The target is an FHA domain-containing protein from Planctomycetia.

Target sequence: MNARLVPTDGGPPIDLVKDLSVVGRDADCEVQLDHKSVSKQHCVLVKTEGLILVRDLGSTNGTRVNNTRVRRAALMPNDTLSVANVKFTVKFGEELEREMAAAEAPRKAGGPTPLRRNALPDVYPD

Starting binder sequence: MLEIFIEESSDGDYYLVLRDGGRVFEFDLSPFVDRYKSFFKNFNKLPLSEKVIFWFFILDELED

Here is the predicted structure of the unmutated complex.
């Protein structure tokens, strides 16, 4: 099952590659969040049975799902996961797989849009 | 791959282990062995889904 954490502040999506991912400030975490408000090992995410489960690991500033502080919770697609004050939209399941399949569908005309279409240096300096 | 199992140590202690590659979590089940020993002995035969349910929902209830 493919799963992502999409930062609400516009950072790049974070893929949950392993079935068990520790989220925290520590460099050894599968999802490293270099924020002082995040505990070294803040929470753990588990992908299983078409679900994502979160369990807080005794964090100082708490783990929240849709703004509710939890010790443990099941995450639904599009839930907001807050690790301390760092917020993510949770993406997984058939909706994510459809989005990934659409992005991987044959784009015979060249895949990702090259930046040169929206970069016109002679007319619009960026 | 996610693995969940109960391991008995050489000292007779029981641990719930969650493992995926090099990442390992262990939870000490020894305080609960007197009440749940038969379940712990048969835990490893359960499907992964039941093991996850235990870890996620039931483990905290044991502490209560």
């Amino acid at each position: 099952m493919n799963a992502r954490l999409v930062p609400t502040d516009g950072g790049p999506p974070i893929d949950l590659v392993k079935d068990l991912s520790v989220v925290g400030r520590d460099a050894d975490c599968e999802v490293q969040l270099d924020h002082k408000s995040v505990s070294k090992q803040h929470c753990v995410l588990v992908k299983t049975e078409g679900l994502i489960l979160v369990r807080d690991l005794g964090s100082t500033n708490g783990t929240r799902v849709n703004n509710t502080r939890v010790r443990r919770a099941a995450l639904m697609p599009n839930d907001t996961l807050s690790v301390a004050n760092v917020k993510f939209t949770v993406k997984f399941g058939e909706e994510l797989e459809r989005e990934m399949a659409a992005a991987e569908a044959p784009r015979k005309a060249g895949g990702p849009t090259p930046l040169r279409r929206n970069a016109l240096p002679d007319v619009y300096p960026d | 791959m996610l693995e969940i199992f109960i391991e008995e140590s050489s000292d007779g202690d029981y641990y719930l282990v969650l493992r995926d590659g090099g990442r390992v979590f262990e939870f000490d089940l020894s305080p609960f062995v007197d009440r749940y020993k038969s379940f712990f002995k048969n835990f490893n035969k359960l499907p992964l889904s039941e093991k996850v349910i235990f870890w996620f929902f039931i483990l905290d209830e044991l502490e209560d």

Every structure and every statement about binding below came from a computed prediction of the interface, not from a measurement.

The first mutant, D20E+L59F+E63D, left predicted binding about unchanged. The starting design had no reliable pose, but this one could be placed. Binder E20, in the second strand, hydrogen-bonded to the backbone of target D19 and L20, though close to D19's like charge. In the second helix, F59 lay against target R55, and D63 formed salt bridges with target R55 and R71. Despite these contacts, the starting design remained the template.

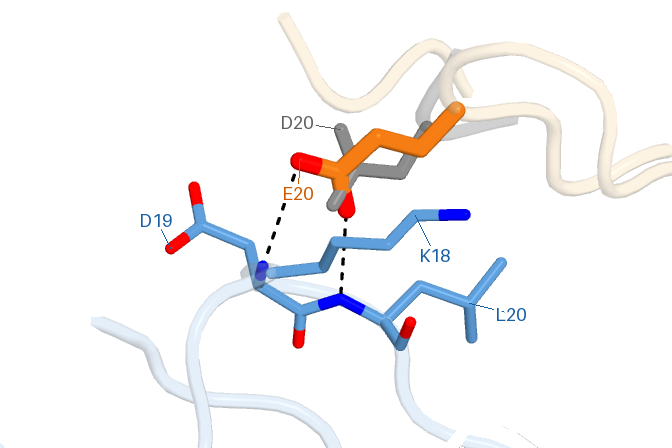
D20E beside target K18, D19 and L20, with the old side chain gray, the new one orange and target residues blue. Here and below, any dashes link polar atoms that lie close in one sampled model; the discussion ignores those that don't recur across predictions.

D20H+V52N+D60E was predicted to weaken binding. It removed a charge from the second strand, while the second helix gained a polar side chain and a longer acid. Neither mutant nor template docked convincingly, so contacts could not explain the loss.

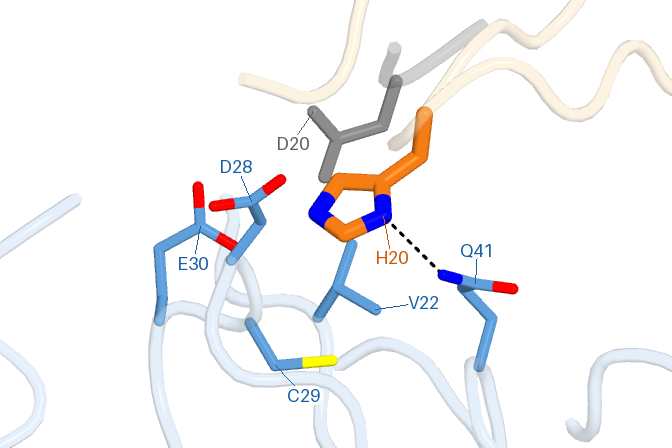
D20H with target V22, D28, C29, E30 and Q41, the old binder laid onto the new pose.

Predicted binding was also reduced by F56S+F57L, which took neighboring aromatic rings out of the second helix. Losing hydrophobic surface may have mattered, but again there was no dependable pose to inspect.

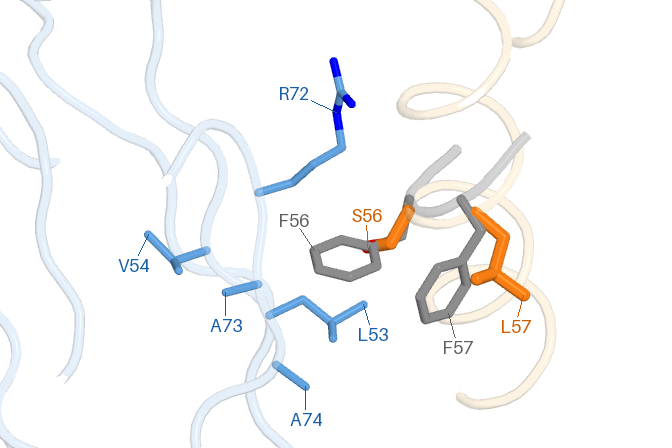
F56S+F57L near target L53, V54, R72, A73 and A74.

S49L+F57D was computed to be highly favorable and became the template. The binder now had a well-defined pose. Its L49 nestled against target T48, E49 and L51, with a backbone hydrogen bond to E49, and its D57 formed a salt bridge with target R72. A leucine suits a nonpolar neighbor and an acid suits an arginine, so either swap, or both, could have anchored the second helix.

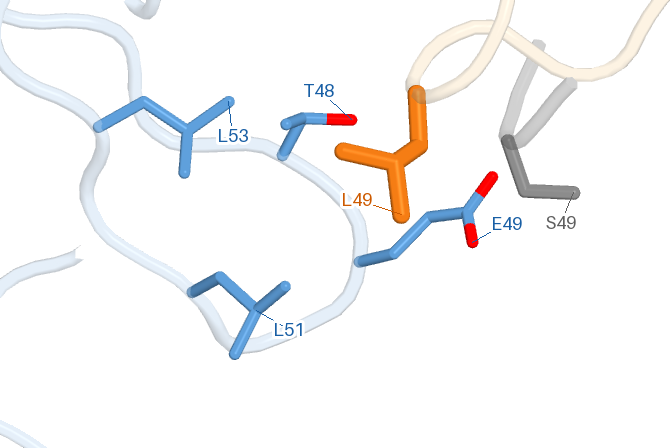
S49L beside target T48, E49, L51 and L53.

L48Y+F56W was expected to hurt badly. In the template, binder L48 rested on target T48, and binder F56 lay across target L53, V54, R55 and R72. With larger rings at both positions, the pose became uncertain. Crowding was a plausible cause, though the swaps were not tested separately.

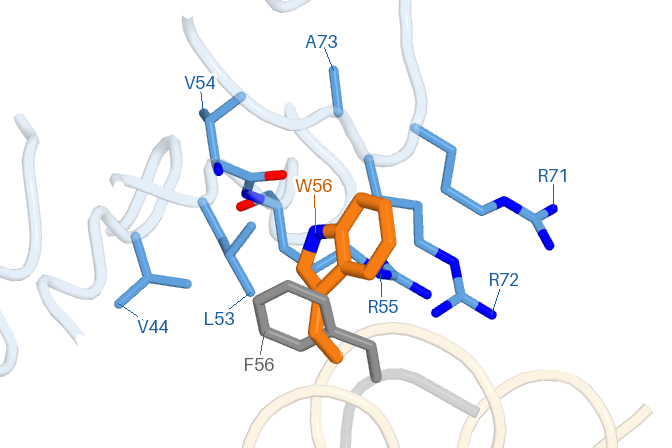
F56W with target V44, L53, V54, R55, R71, R72 and A73, the mutant laid onto the earlier design's pose.

With F25L+L48T, predicted binding improved, and this mutant became the template. In the third strand, binder F25 had leaned on target L20, which L25 only grazed. Likewise, the new threonine at binder position 48 merely brushed target T48 and E49. Lighter contacts did not explain the gain, but suggested that neither position needed bulk.

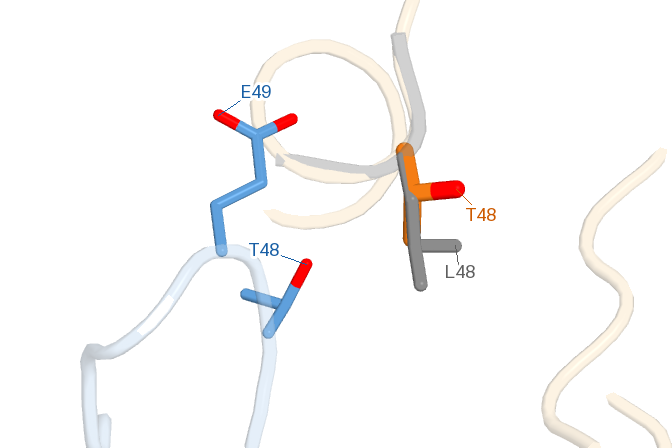
L48T beside target T48 and E49.

P47G+F56K+L59F was predicted to weaken binding sharply, and no trustworthy pose remained. Binder P47, in a loop, had only skimmed target E49, while L59 had rested against target R55. The lysine at position 56 was the likeliest culprit, since it replaced a well-seated ring with a positive charge where target R55 and R72 lay.

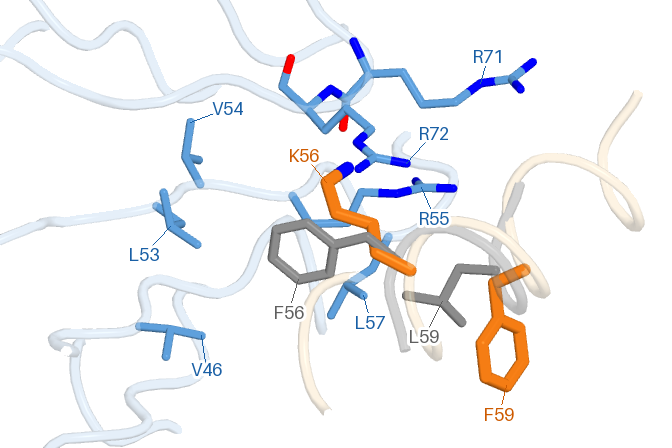
F56K+L59F with target V46, L53, V54, R55, L57, R71 and R72, the mutant laid onto the earlier design's pose.

L2I+F56H was computed to be strongly unfavorable. Near the binder's N terminus, I2 touched target L20 and V46, where L2 had touched D19 and L20. Binder H56 kept target L53 and R72 and hydrogen-bonded to the backbone of V54 and A73, but left R55. Binder L49 and V52 also lost contacts, while L18 and L25 gained some. The binder appeared to have shifted, and the new hydrogen bonds evidently did not compensate.

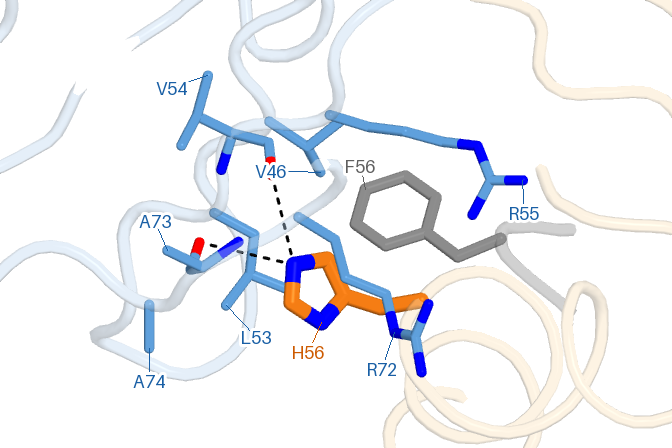
F56H among target V46, L53, V54, R55, R72, A73 and A74.

Predicted binding fell steeply with P47A+F56P. Binder A47 made no lasting contact, and P56 still met target L53, R55 and R72 but not V54. Among other rearrangements, binder L49 lost its backbone hydrogen bond to target E49. Proline offers less surface than phenylalanine and disrupts helical hydrogen bonding, so it may have distorted the second helix.

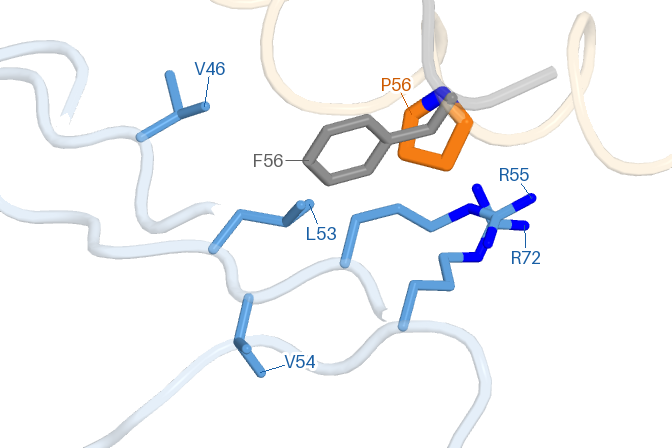
F56P among target V46, L53, V54, R55 and R72.

L2Y+L59I was expected to hurt severely. The template's leucines had contacted target D19 and L20 from position 2, and target R55 from position 59, whereas the mutant could not be docked reliably. Tyrosine is bulkier and isoleucine branches nearer the backbone, so either may have fitted poorly.

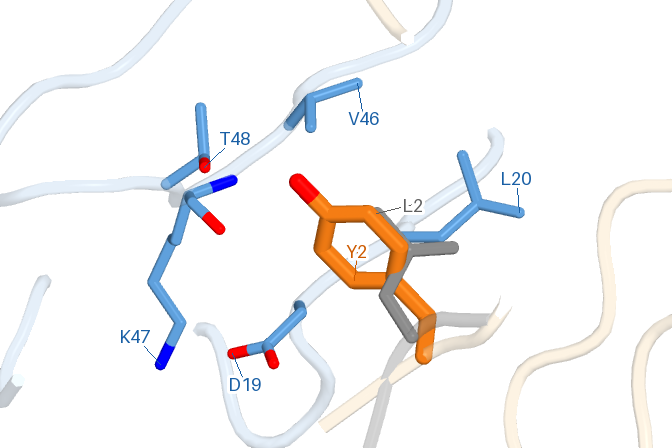
L2Y with target D19, L20, V46, K47 and T48, the mutant laid onto the earlier design's pose.

F56L+E63N greatly reduced predicted binding. Binder L56 still reached target R55 and R72 but lost L53 and V54, and neighboring binder W55 moved from target L20 toward V46 and R55. Neutral N63 could not keep the salt bridges that E63 had made with target R55 and R71. Both hydrophobic contact and charge pairing were diminished, and either could have accounted for the drop.

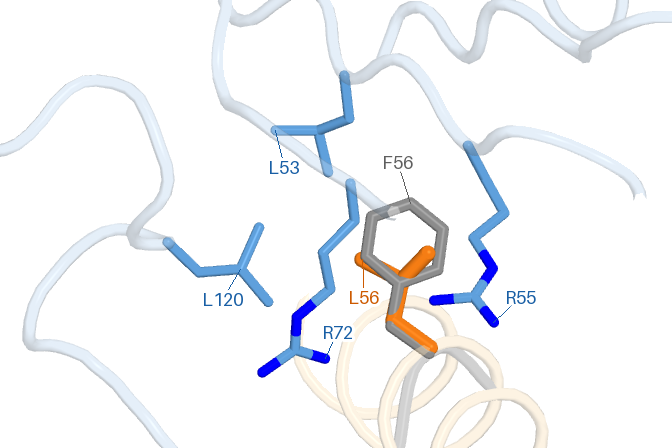
F56L with target L53, R55, R72 and L120, the old binder laid onto the new pose.

L2E+L25E was computed to be very unfavorable, leaving the pose unresolved. Both binder leucines had been near target L20, and L2 had also touched target D19. Glutamates probably suited this patch poorly, bringing negative charge to a hydrophobic side chain and an existing acid.

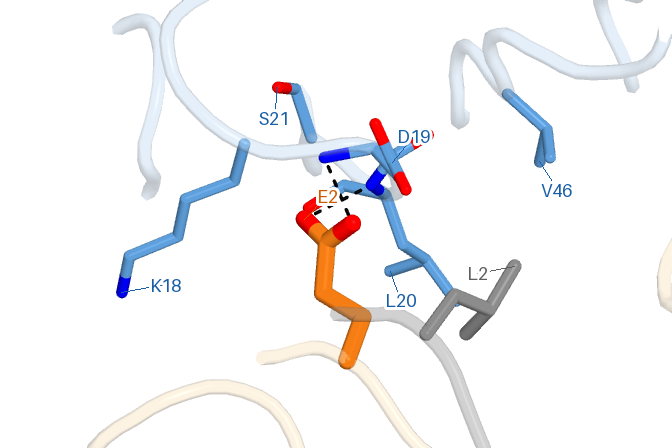
L2E near target K18, D19, L20, S21 and V46.

Y14F+T48Q made no appreciable difference to predicted binding, so the template was kept. Binder position 14, in the second strand, had no persistent target contact with either ring. Binder Q48 made a backbone hydrogen bond to target E49, which threonine had only brushed, and binder F56 gained one to target R72. Extra hydrogen bonds thus did not guarantee a gain.

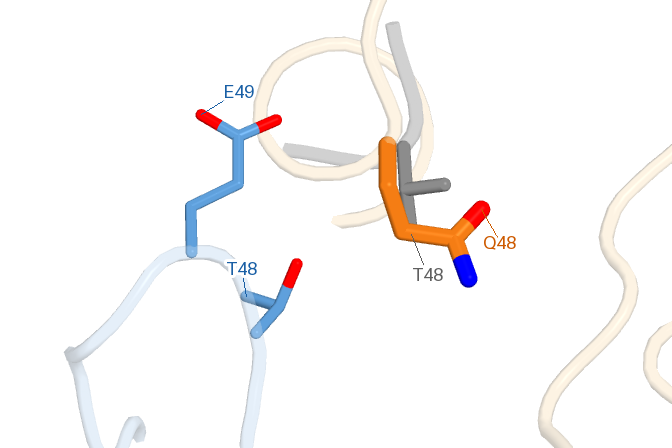
T48Q beside target T48 and E49.

Y14P+F27Y+R35K was predicted to strengthen binding and was carried forward as the template. These positions, in the binder's second strand, third strand and first helix, made no sustained target contact before or after. Binder W55, however, gained contact with target V46. The swaps may have subtly adjusted the fold, but the benefit could not be assigned to any one of them.

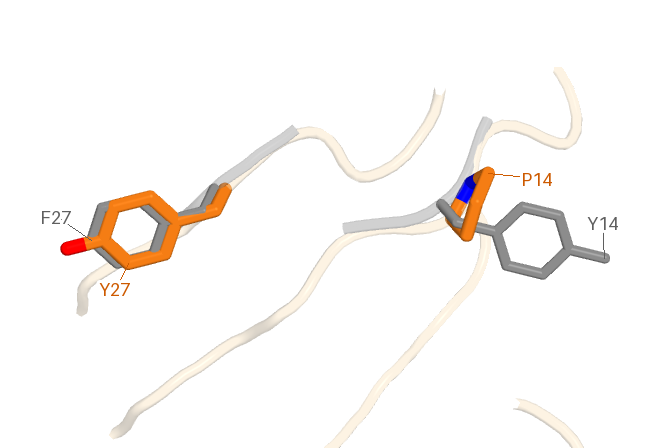
Y14P+F27Y, with no target residue close enough to be drawn.

Predicted binding was essentially unchanged by M1G+V33S+I53L, and the template stayed. Binder position 1 grazed target D19 both before and after, position 53 did the same with target R72, and position 33 remained off the interface. Binder W55 lost target V46 at no evident cost, which cautioned against crediting that contact for the previous gain.

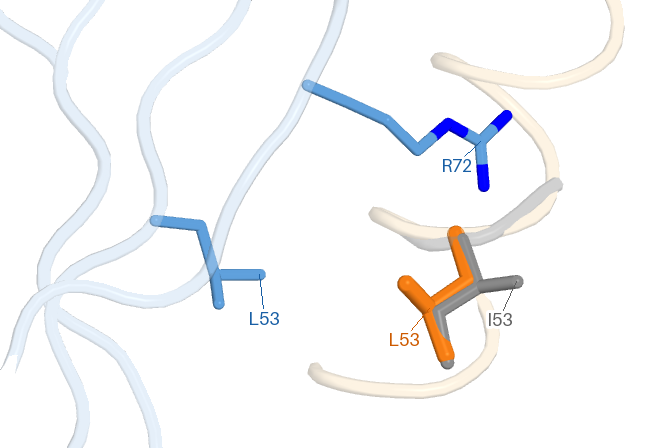
I53L beside target L53 and R72.

L16V+E26R+D28E was expected to hurt. None of these binder strand positions held a target contact in either design, yet binder L2 lost its backbone hydrogen bond to target D19. The effect was presumably indirect, perhaps through altered packing or charge in the binder's sheet.

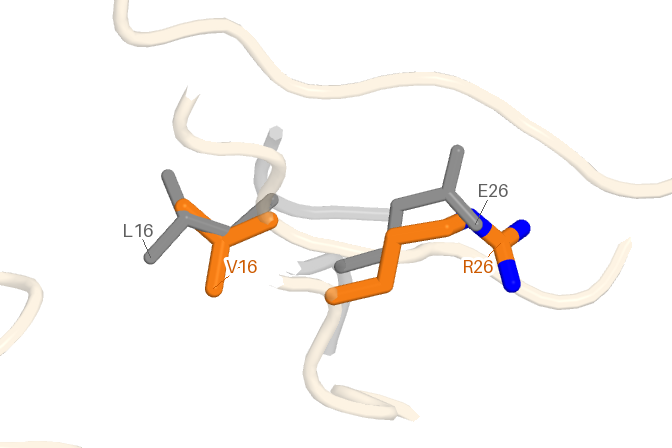
L16V+E26R, with no target residue close enough to be drawn.

L29I+P47S was computed to be roughly neutral and was not kept. Both swaps lay in binder loops: position 29 stayed clear of the target, and S47 skimmed target E49 just as proline had. This tolerance pointed toward the accompanying swaps, notably at F56, as the reason the earlier P47 mutants had fared poorly.

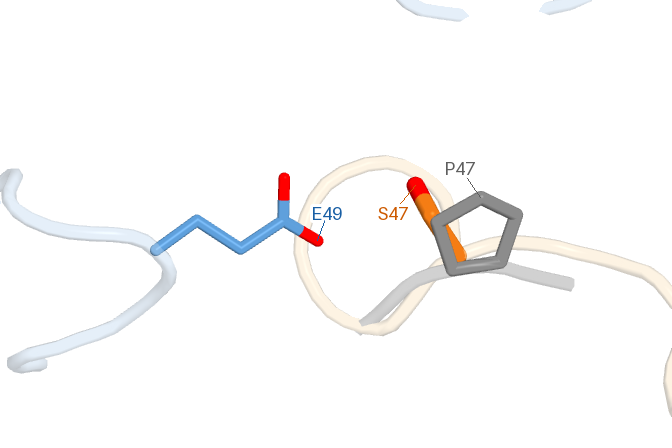
P47S with target E49, the old binder laid onto the new pose.

D57S+E63R was predicted to weaken binding drastically. Binder S57 gave up the salt bridge to target R72, retaining only faint contact with it and with target D122 and Y124. Binder R63 had no stable contact where glutamate had paired with target R55 and R71, and binder D64 lost its bridge to R71 too. Removing acids and adding a positive charge most likely spoiled the match with these arginines.

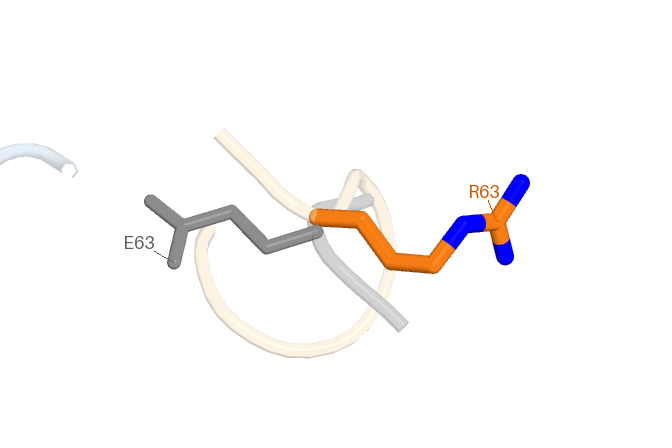
E63R, the old binder laid onto the new pose, with no target residue close enough to be drawn.

The best design overall carried S49L+F57D, F25L+L48T and Y14P+F27Y+R35K. It had a confidently modelled interface and far better predicted binding than the start.

Final binder sequence: MLEIFIEESSDGDPYLVLRDGGRVLEYDLSPFVDKYKSFFKNFNKLPTLEKVIFWFDILDELED

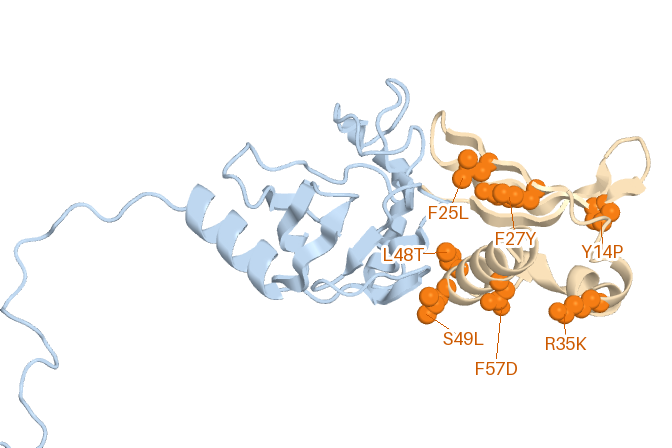
The whole final complex, with the target pale blue, the binder pale orange and side chains that differ from the start as orange spheres.

For this target, the predictions favored a helix presenting hydrophobic side chains followed by acids. Binder L49 met target E49 and L51, V52 met target V46 and L53, W55 covered target L20, V44 and V46, and L59 rested on target R55. Phenylalanine appeared best at binder position 56, spanning target L53, V54, R55 and R72: every mutant replacing it lost ground, although each carried other swaps. The binder's acids D57, D60, E63 and D64 paired with the cluster of target R55, R71 and R72.

Outside that helix, binder L2 and D20 held target D19 and L20 through contact and backbone hydrogen bonds, and binder R23 formed a salt bridge with target E30. Binder positions 47 and 48 tolerated polar side chains. The predictions argued against replacing F56 or L2, putting acids at positions 2 and 25 beside target L20, and turning the acids that faced the target's arginines into neutral or positive residues.